Mutating a minibinder against ribosomal protein bL19

The target is large ribosomal subunit protein bL19 from Thermosipho melanesiensis.

Target sequence: MSMDNLIRIIEKDQVKEVPEFRPGDTVRVYVKFKEGNKERTQAFEGIVISLRGSGVGKTFTVRRIGANGIGVERIFPLYAPIIEKIEVVRRGKVRRAKLYYLRNIRGKVKIKERR

Starting binder: SYAGLPEAERRRRARRLLVKMRRLLRDFKRKTATAGRLEEARLVERYGTTLYGMSRHLGQMIGHAEAKRATLAAIREVAAQ

This is the structural model for those sequences.
């Protein structure tokens, strides 16, 4: 039955905590993906520049500088099954909820650490 | 995240989320009642992803073990309707 498929999804879940984080924090997002028959995990580490939405549809945007110096941003659903875990690498102190100004900064981002 | 909210506020939000969850499940049941195999598979994927997110979200409010039990109970309750 169709409802049994939903039960299977919920029963298979190994419950993992989503850490608290804010804009300005540096996070490492471990994302699962399939390559052929293998499931692999890849990390995306960067500064959280926004959180958007509420509830189940909540998303967050992570920005990092790639190997060629070009900014790379990814938007992640907070509760997506493809996220294996999120680590807070560094807690940042900021005055804004949105850090879009970081898109225009060349060089080192200066965000003070918070406890 | 809900870690900074008072317990009463977390419980209120949990109750509201459970109402939304049951509504989602009733909608799923209605749509799958007339769906073919391909449509049913797409509905399972879409609604399953949303339900999973709701269950995880509920866990932030009332604890993940309780949230999983409540989610499974809601599925079984709606299935029996």
């Amino acid at each position: 039955m169709s409802m049994d498929n939903l039960i299977r999804i919920i029963e298979k879940d190994q419950v993992k905590e989503v850490p608290e984080f804010r804009p300005g924090d540096t996070v490492r997002v471990y994302v699962k993906f399939k390559e052929g028959n293998k499931e692999r995990t890849q990390a995306f580490e960067g500064i959280v520049i926004s959180l958007r939405g509420s509830g189940v549809g909540k998303t967050f945007t992570v920005r990092r500088i790639g190997a060629n110096g070009i900014g790379v941003e990814r938007i992640f659903p907070l509760y997506a099954p493809i996220i294996e875990k999120i680590e807070v690498v560094r807690r940042g102190k900021v005055r804004r909820a949105k850090l879009y100004y970081l898109r225009n900064i060349r060089g080192k981002v200066k965000i003070k650490e918070r406890r | 995240s809900y870690a900074g909210l008072p317990e009463a506020e977390r419980r209120r939000r949990a109750r509201r989320l459970l109402v939304k969850m049951r509504r989602l499940l009733r909608d799923f049941k209605r749509k799958t009642a007339t769906a073919g195999r391909l449509e049913e598979a797409r509905l399972v994927e879409r609604y399953g992803t949303t339900l999973y997110g709701m269950s995880r979200h509920l866990g932030q409010m009332i604890g993940h073990a309780e949230a999983k039990r409540a989610t499974l109970a809601a599925i079984r309750e709606v299935a029996a309707q």

All structures here are computer models, and every effect on binding is predicted from them rather than measured.

1. What happens if the binder takes Ser1 to Lys in its opening loop and Arg56 to His in helix 2? Prediction: the pair is neutral. The starting binder cannot be placed reliably on the target, whereas in this mutant Lys1 hydrogen-bonds to target Glu20, and His56 to target Asp13 and the Lys16 backbone. These bonds bring no clear advantage, so the start remains the reference, the best design so far, on which each mutant is built and against which it is judged.

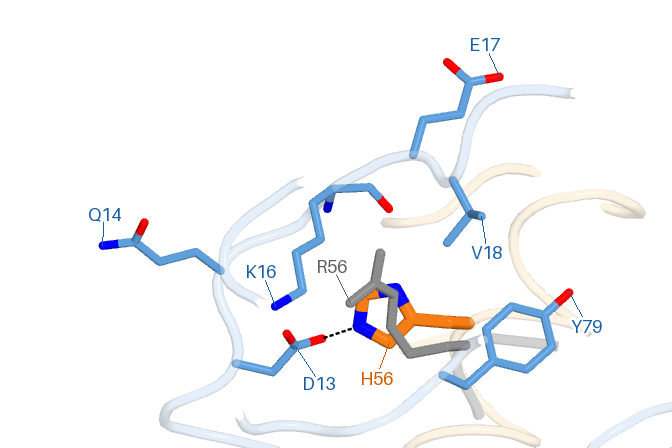
Arg56 to His near target Asp13, Lys16 and Tyr79, with the old side chain gray, the new one orange and target residues blue. Throughout, dashed lines are the polar contacts of just the one model drawn; only those that persist from model to model count as bonds in the text.

2. What about Phe28 to Thr in helix 1, with Arg56 to Asp? Prediction: the mutant underperforms in silico. Neither it nor the reference docks convincingly, so contacts cannot say whether the lost ring or the reversed charge matters.

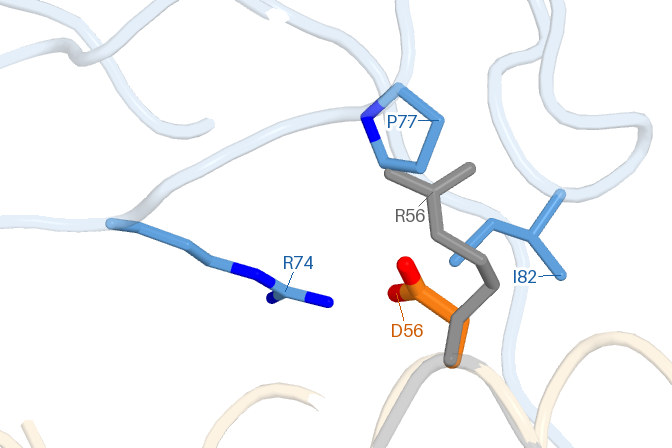
Arg56 to Asp near target Arg74, Pro77 and Ile82, with the old binder laid onto the new pose.

3. Suppose helix 2 takes Arg56 to Met and His57 to Ile? Prediction: computed affinity rises, and this mutant becomes the reference. The binder now has a defined position, with Met56 against target Tyr79 and Ile57 against target Gly55, Val56 and Tyr79. Nonpolar side chains plausibly suit this patch of target loops, though this mutant alone cannot divide the credit.

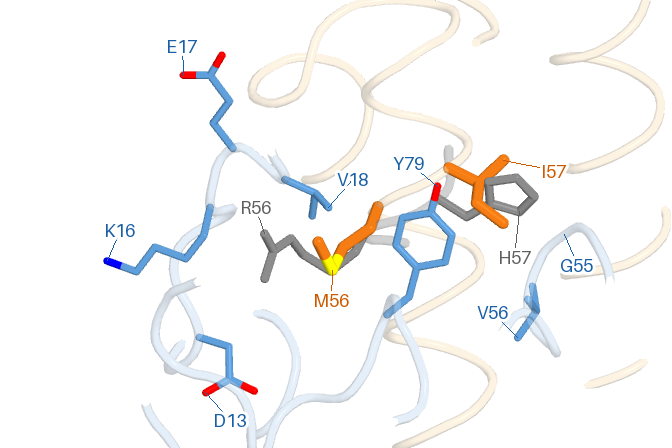
Arg56 to Met and His57 to Ile near target Gly55, Val56 and Tyr79.

4. How does Tyr2 to Thr in the opening loop fare with Met56 to Trp? Prediction: modelled affinity is lower. Position 2 loses a glancing contact with target Gly55. Trp56 keeps target Tyr79 and adds Lys16 and Glu17, while binder Tyr52 trades target Ala80 for a hydrogen bond to Asp13. A wider reach need not mean a better fit.

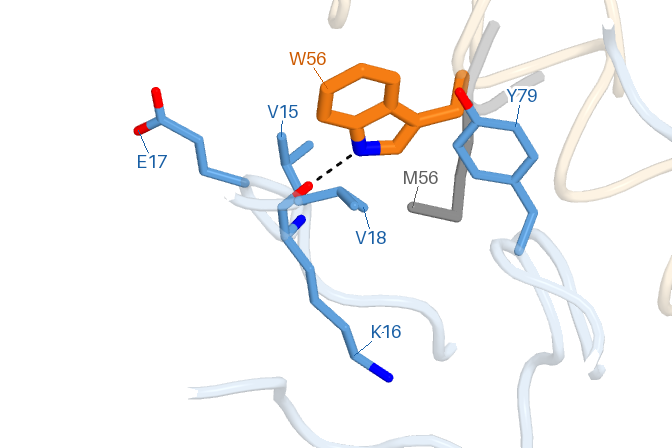
Met56 to Trp near target Lys16, Glu17 and Tyr79.

5. And Thr49 to Ile with Met56 to Val, both in helix 2? Prediction: expected affinity is about the same. Ile49 meets target Pro81 as threonine does, and Val56 retains target Tyr79 while adding Val15. Both positions seem to tolerate a branched nonpolar residue, but neither mutation is kept.

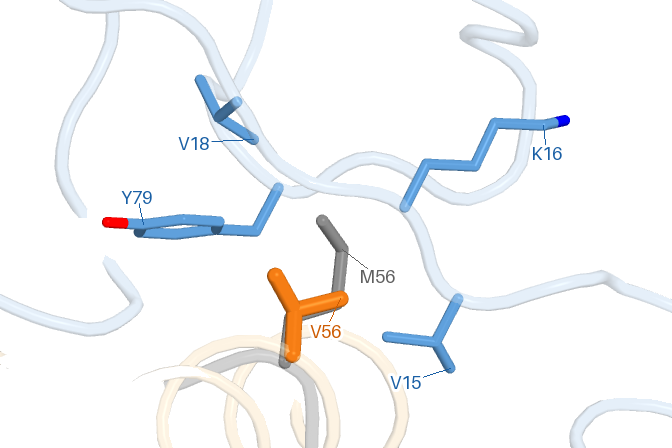
Met56 to Val near target Val15 and Tyr79.

6. What if Met56 to Trp comes with Gln60 to Tyr, a turn along helix 2? Prediction: the combination is deleterious. In the reference, Met56 rests on target Tyr79 and Gln60 grazes it; the mutant has no dependable placement. Two large rings may crowd that tyrosine.

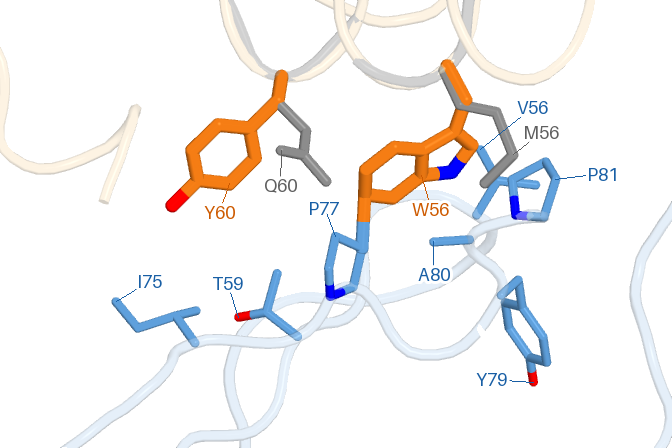
Met56 to Trp and Gln60 to Tyr near target Val56, Pro77 and Tyr79, with the old binder laid onto the new pose.

7. What follows from Leu25 to Phe in helix 1 and Met54 to Leu in helix 2? Prediction: computed affinity falls. Leu25 originally touches target Met3, and Met54 target Val56, but the mutant's binding mode is uncertain. Both replacements remain hydrophobic, which suggests that shape matters at one site or both.

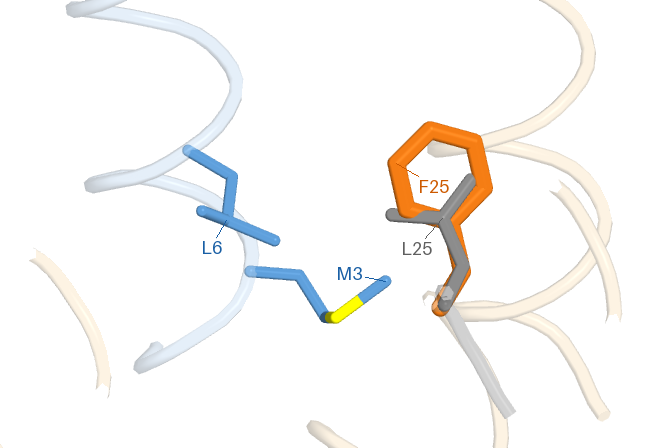
Leu25 to Phe near target Met3 and Leu6.

8. How about Thr49 to Asn, with His64 to Arg in helix 3? Prediction: the effect is neutral, and the reference stands. Arg64 keeps histidine's contact with target Val15, adding a salt bridge to Asp13 and a hydrogen bond to the Lys16 backbone. However, Asn49 only brushes target Pro81 and binder Met54 leaves target Val56, so gains and losses may cancel.

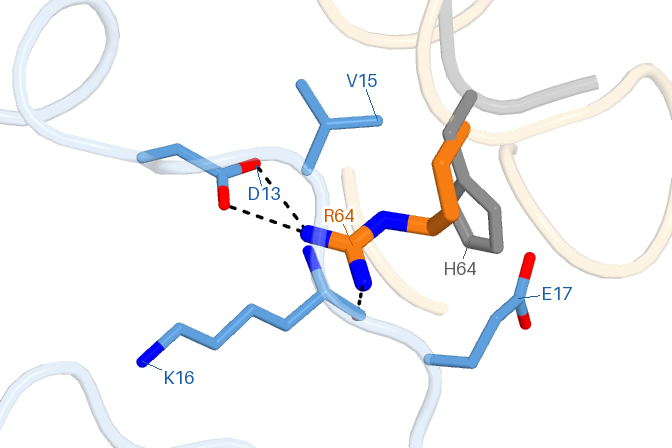
His64 to Arg near target Asp13, Val15 and Lys16.

9. What do His64 to Met and Arg76 to Tyr do in helix 3? Prediction: modelled affinity hardly moves, and neither is retained. Met64 extends from target Val15 to Lys16 and Glu17. Tyr76 gives up arginine's salt bridge with target Glu11 and lies against Ile7. New packing perhaps offsets the lost charge pair.

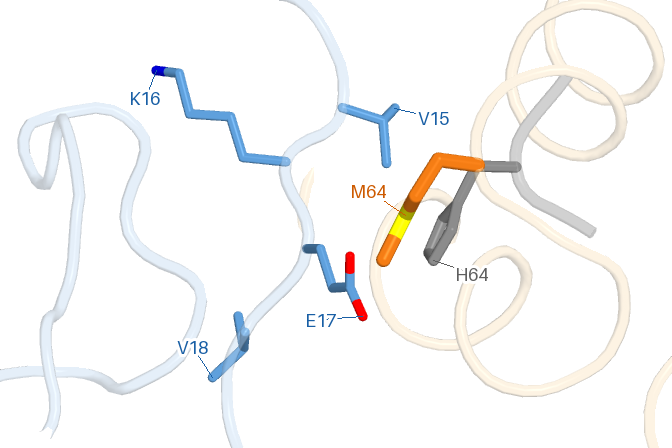
His64 to Met near target Val15, Lys16 and Glu17.

10. Near the end of helix 3, what comes of Ile75 to Trp and Ala79 to Met? Prediction: the mutant underperforms in silico. Ile75 fits against Met3, Leu6 and Ile7 of the target helix; Trp75 bonds to the Met3 backbone but loses Leu6. Position 79 shifts from target Met3 to Met1. Binder Met56 and Lys68 also lose packing, as though the added bulk displaces the binder.

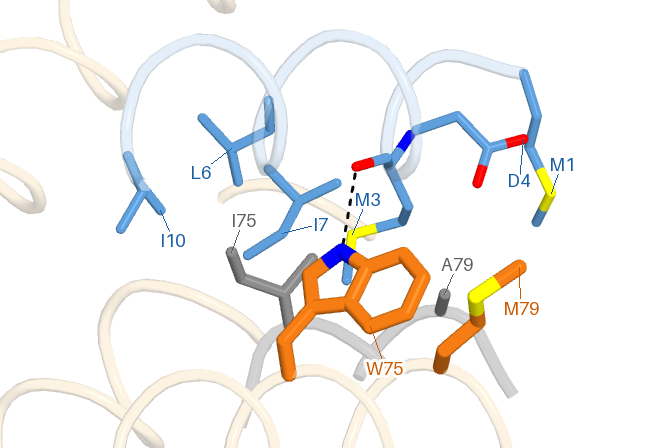
Ile75 to Trp and Ala79 to Met near target Met1, Met3, Leu6 and Ile7.

11. What if Ile57 to His is paired with Gln60 to Lys? Prediction: expected affinity is lower. His57 retains target Val56 but loses Gly55 and Tyr79. Lys60 hydrogen-bonds to target Tyr79, which glutamine only skims, yet this apparently cannot replace isoleucine's nonpolar coverage.

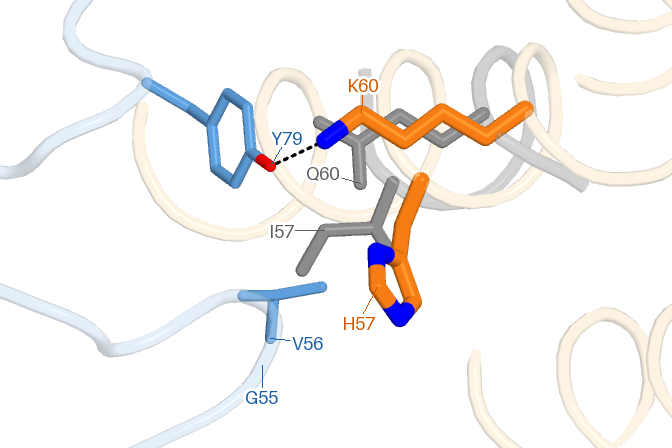
Ile57 to His and Gln60 to Lys near target Gly55, Val56 and Tyr79.

12. And Ile57 to Met, with Ala3 to Glu in the opening loop? Prediction: computed affinity falls. Met57 meets the same target residues as isoleucine, Gly55, Val56 and Tyr79, and position 3 has no lasting contact in either form. The contacts do not explain this result, although isoleucine's stiffer, branched shape may fit better.

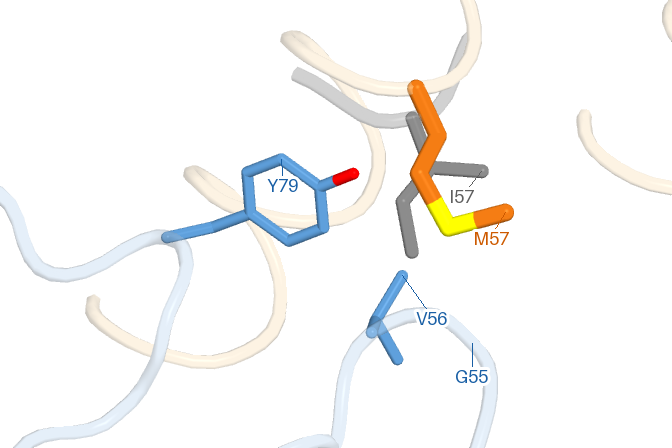
Ile57 to Met near target Gly55, Val56 and Tyr79.

13. How do Met56 to Tyr and Ile57 to His behave together? Prediction: they are deleterious as a pair. Tyr56 adds hydrogen bonds to target Glu17 and the Val18 backbone, while His57 bonds to target Tyr79 but loses Gly55. Binder Tyr52 also leaves target Ala80. Polar groups must shed water to pair up, and these bonds may not repay that cost.

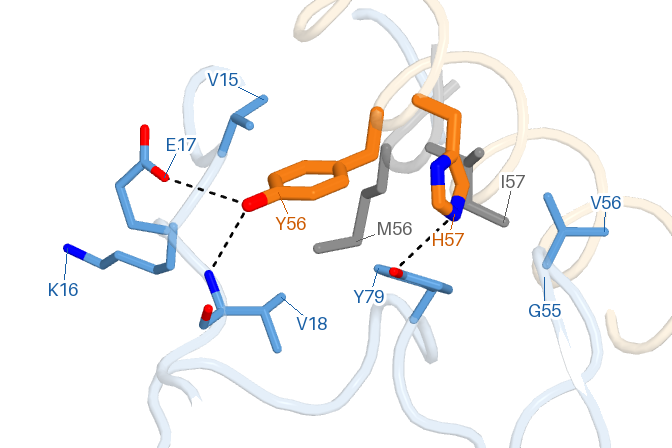
Met56 to Tyr and Ile57 to His near target Glu17, Val18, Val56 and Tyr79.

14. What about Arg37 to Pro, early in helix 2, with Met56 to Arg? Prediction: modelled affinity is essentially unchanged, so the reference stays. Position 37 makes no stable target contact either way. Arg56 keeps target Tyr79, forms a salt bridge with Asp13 and bonds to the Lys16 backbone. Since the original arginine is tolerated here, Ile57 probably supplies most of the gain in mutant 3.

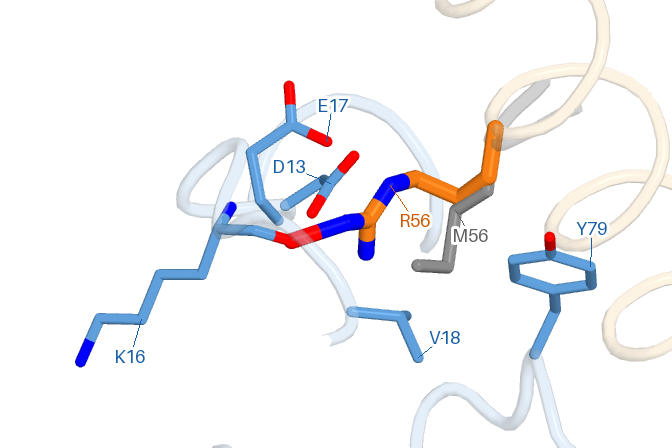
Met56 to Arg near target Asp13, Lys16 and Tyr79.

15. Suppose helix 2 receives Val44 to Trp and Gly48 to Leu? Prediction: expected affinity falls. Trp44 spreads from target Asn5 to Ser2, Leu6 and Ile9, and Leu48 presses on target Ile9 and Pro81, where glycine offers little. Meanwhile binder Thr32, Leu51 and Tyr52 lose packing against target Ser2, Ile10 and Ala80, respectively. The larger side chains may prop the interface open.

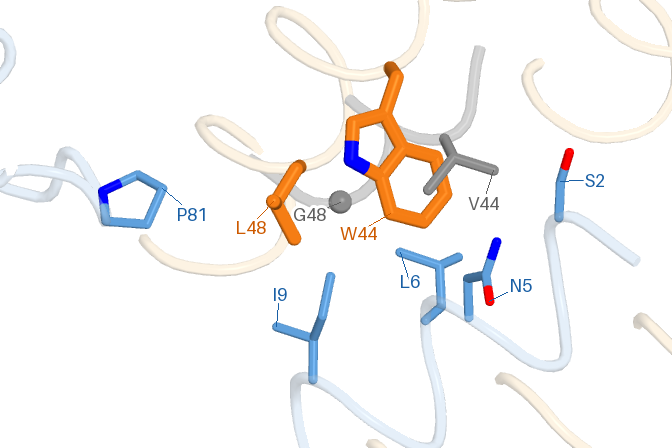
Val44 to Trp and Gly48 to Leu near target Asn5, Leu6, Ile9 and Pro81.

16. What is the effect of Phe28 to Ser with His64 to Thr? Prediction: this mutant outperforms the reference in silico and replaces it. Phe28 covers target Ser2, Met3 and Leu6, whereas Ser28 scarcely reaches Leu6; Thr64 preserves the contact with target Val15. These local contacts do not explain the gain. Smaller residues may let the binder settle differently, since its Tyr52 gains a hydrogen bond to the target's Gln14 backbone.

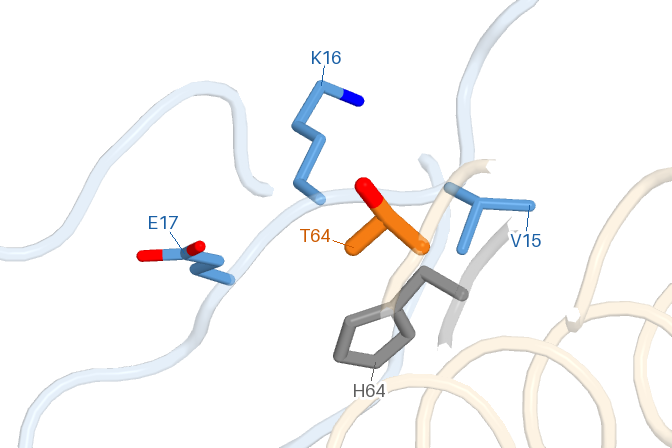
His64 to Thr near target Val15, Lys16 and Glu17.

17. What happens with Pro6 to Ser in the opening loop and Gly53 to Ala in helix 2? Prediction: computed affinity is higher, and both mutations enter the reference. Position 6 has no persistent target contact before or after. Ala53 nestles against target Val56 and Tyr79, which glycine hardly reaches, and binder Gln60 closes onto that tyrosine too. The methyl group probably fills a small gap and steadies the helix, though it is not tested alone.

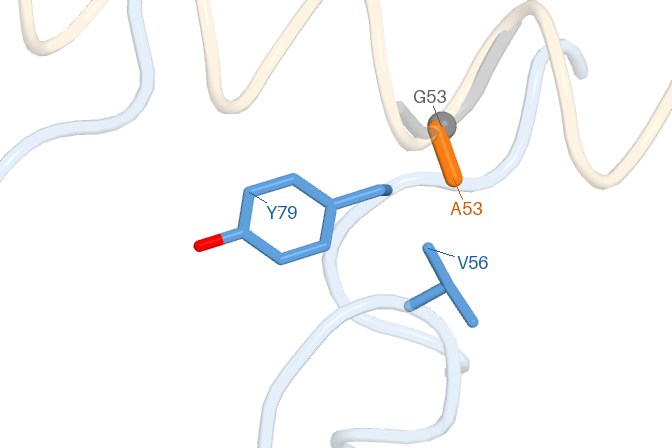
Gly53 to Ala near target Val56 and Tyr79.

18. How does Ser55 to Phe in helix 2 combine with Met56 to Arg? Prediction: modelled affinity is far lower. Ser55 just grazes target Val15, while Phe55 engages Ile10, Asp13 and Val15. Binder Leu51 and Tyr52 both lose target Ile10, and the bond to target Gln14 disappears. Arg56 stays by target Lys16 and Tyr79 and is tolerated in mutant 14, so the likelier cause is the new ring displacing its neighbours.

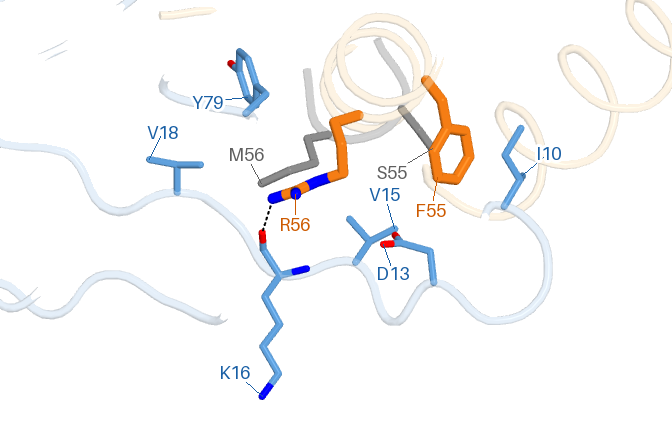
Ser55 to Phe and Met56 to Arg near target Ile10, Asp13, Val15 and Tyr79.

19. What of Gly48 to Met in helix 2 with Lys68 to Met in helix 3? Prediction: the pair is strongly deleterious. In the reference, Gly48 lightly touches target Leu6 and Ile9, while Lys68 lies along target Ile10, Glu11 and Val15 and bonds to the Glu11 backbone. The mutant cannot be placed with confidence. Crowding at 48, loss of the lysine's bond, or both could be responsible.

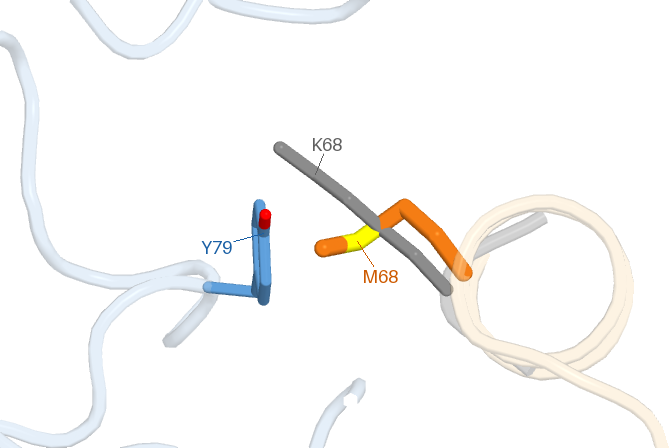
Lys68 to Met near target Tyr79, with the old binder laid onto the new pose.

The best design is mutant 17, carrying Pro6 to Ser, Phe28 to Ser, Gly53 to Ala, Arg56 to Met, His57 to Ile and His64 to Thr. It far outperforms the start in silico, and its interface is modelled with moderate confidence.

Final binder: SYAGLSEAERRRRARRLLVKMRRLLRDSKRKTATAGRLEEARLVERYGTTLYAMSMILGQMIGTAEAKRATLAAIREVAAQ

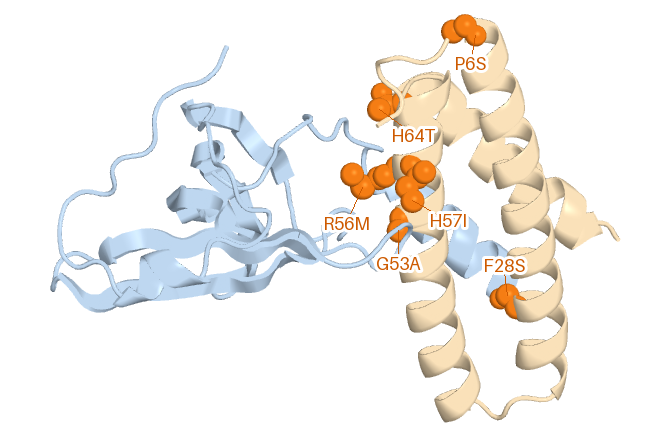
The final complex, with the target pale blue, the binder pale orange and side chains that differ from the start as orange spheres.

What does this target want from a binder? Over target Gly55, Val56 and Tyr79, the predictions favor compact nonpolar residues, namely binder Ile57 and probably Ala53. Neighbouring position 56 accepts Met, Val or Arg. Along the target's first helix, they favor keeping the binder's hydrophobic Leu25, Leu51, Leu72 and Ile75, together with Tyr52 and Lys68, which combine packing with hydrogen bonds. Binder Arg76 pairs with target Glu11, and small polar residues at binder positions 28 and 64 are favored as a pair.

The predictions disfavor mutants with His or Met at binder position 57, Trp or Tyr at 56, or added bulk at 44, 48, 55, 75 and 79, although paired mutations leave individual blame uncertain. Overall, they favor a close fit that preserves existing packing over extra bulk or extra hydrogen bonds.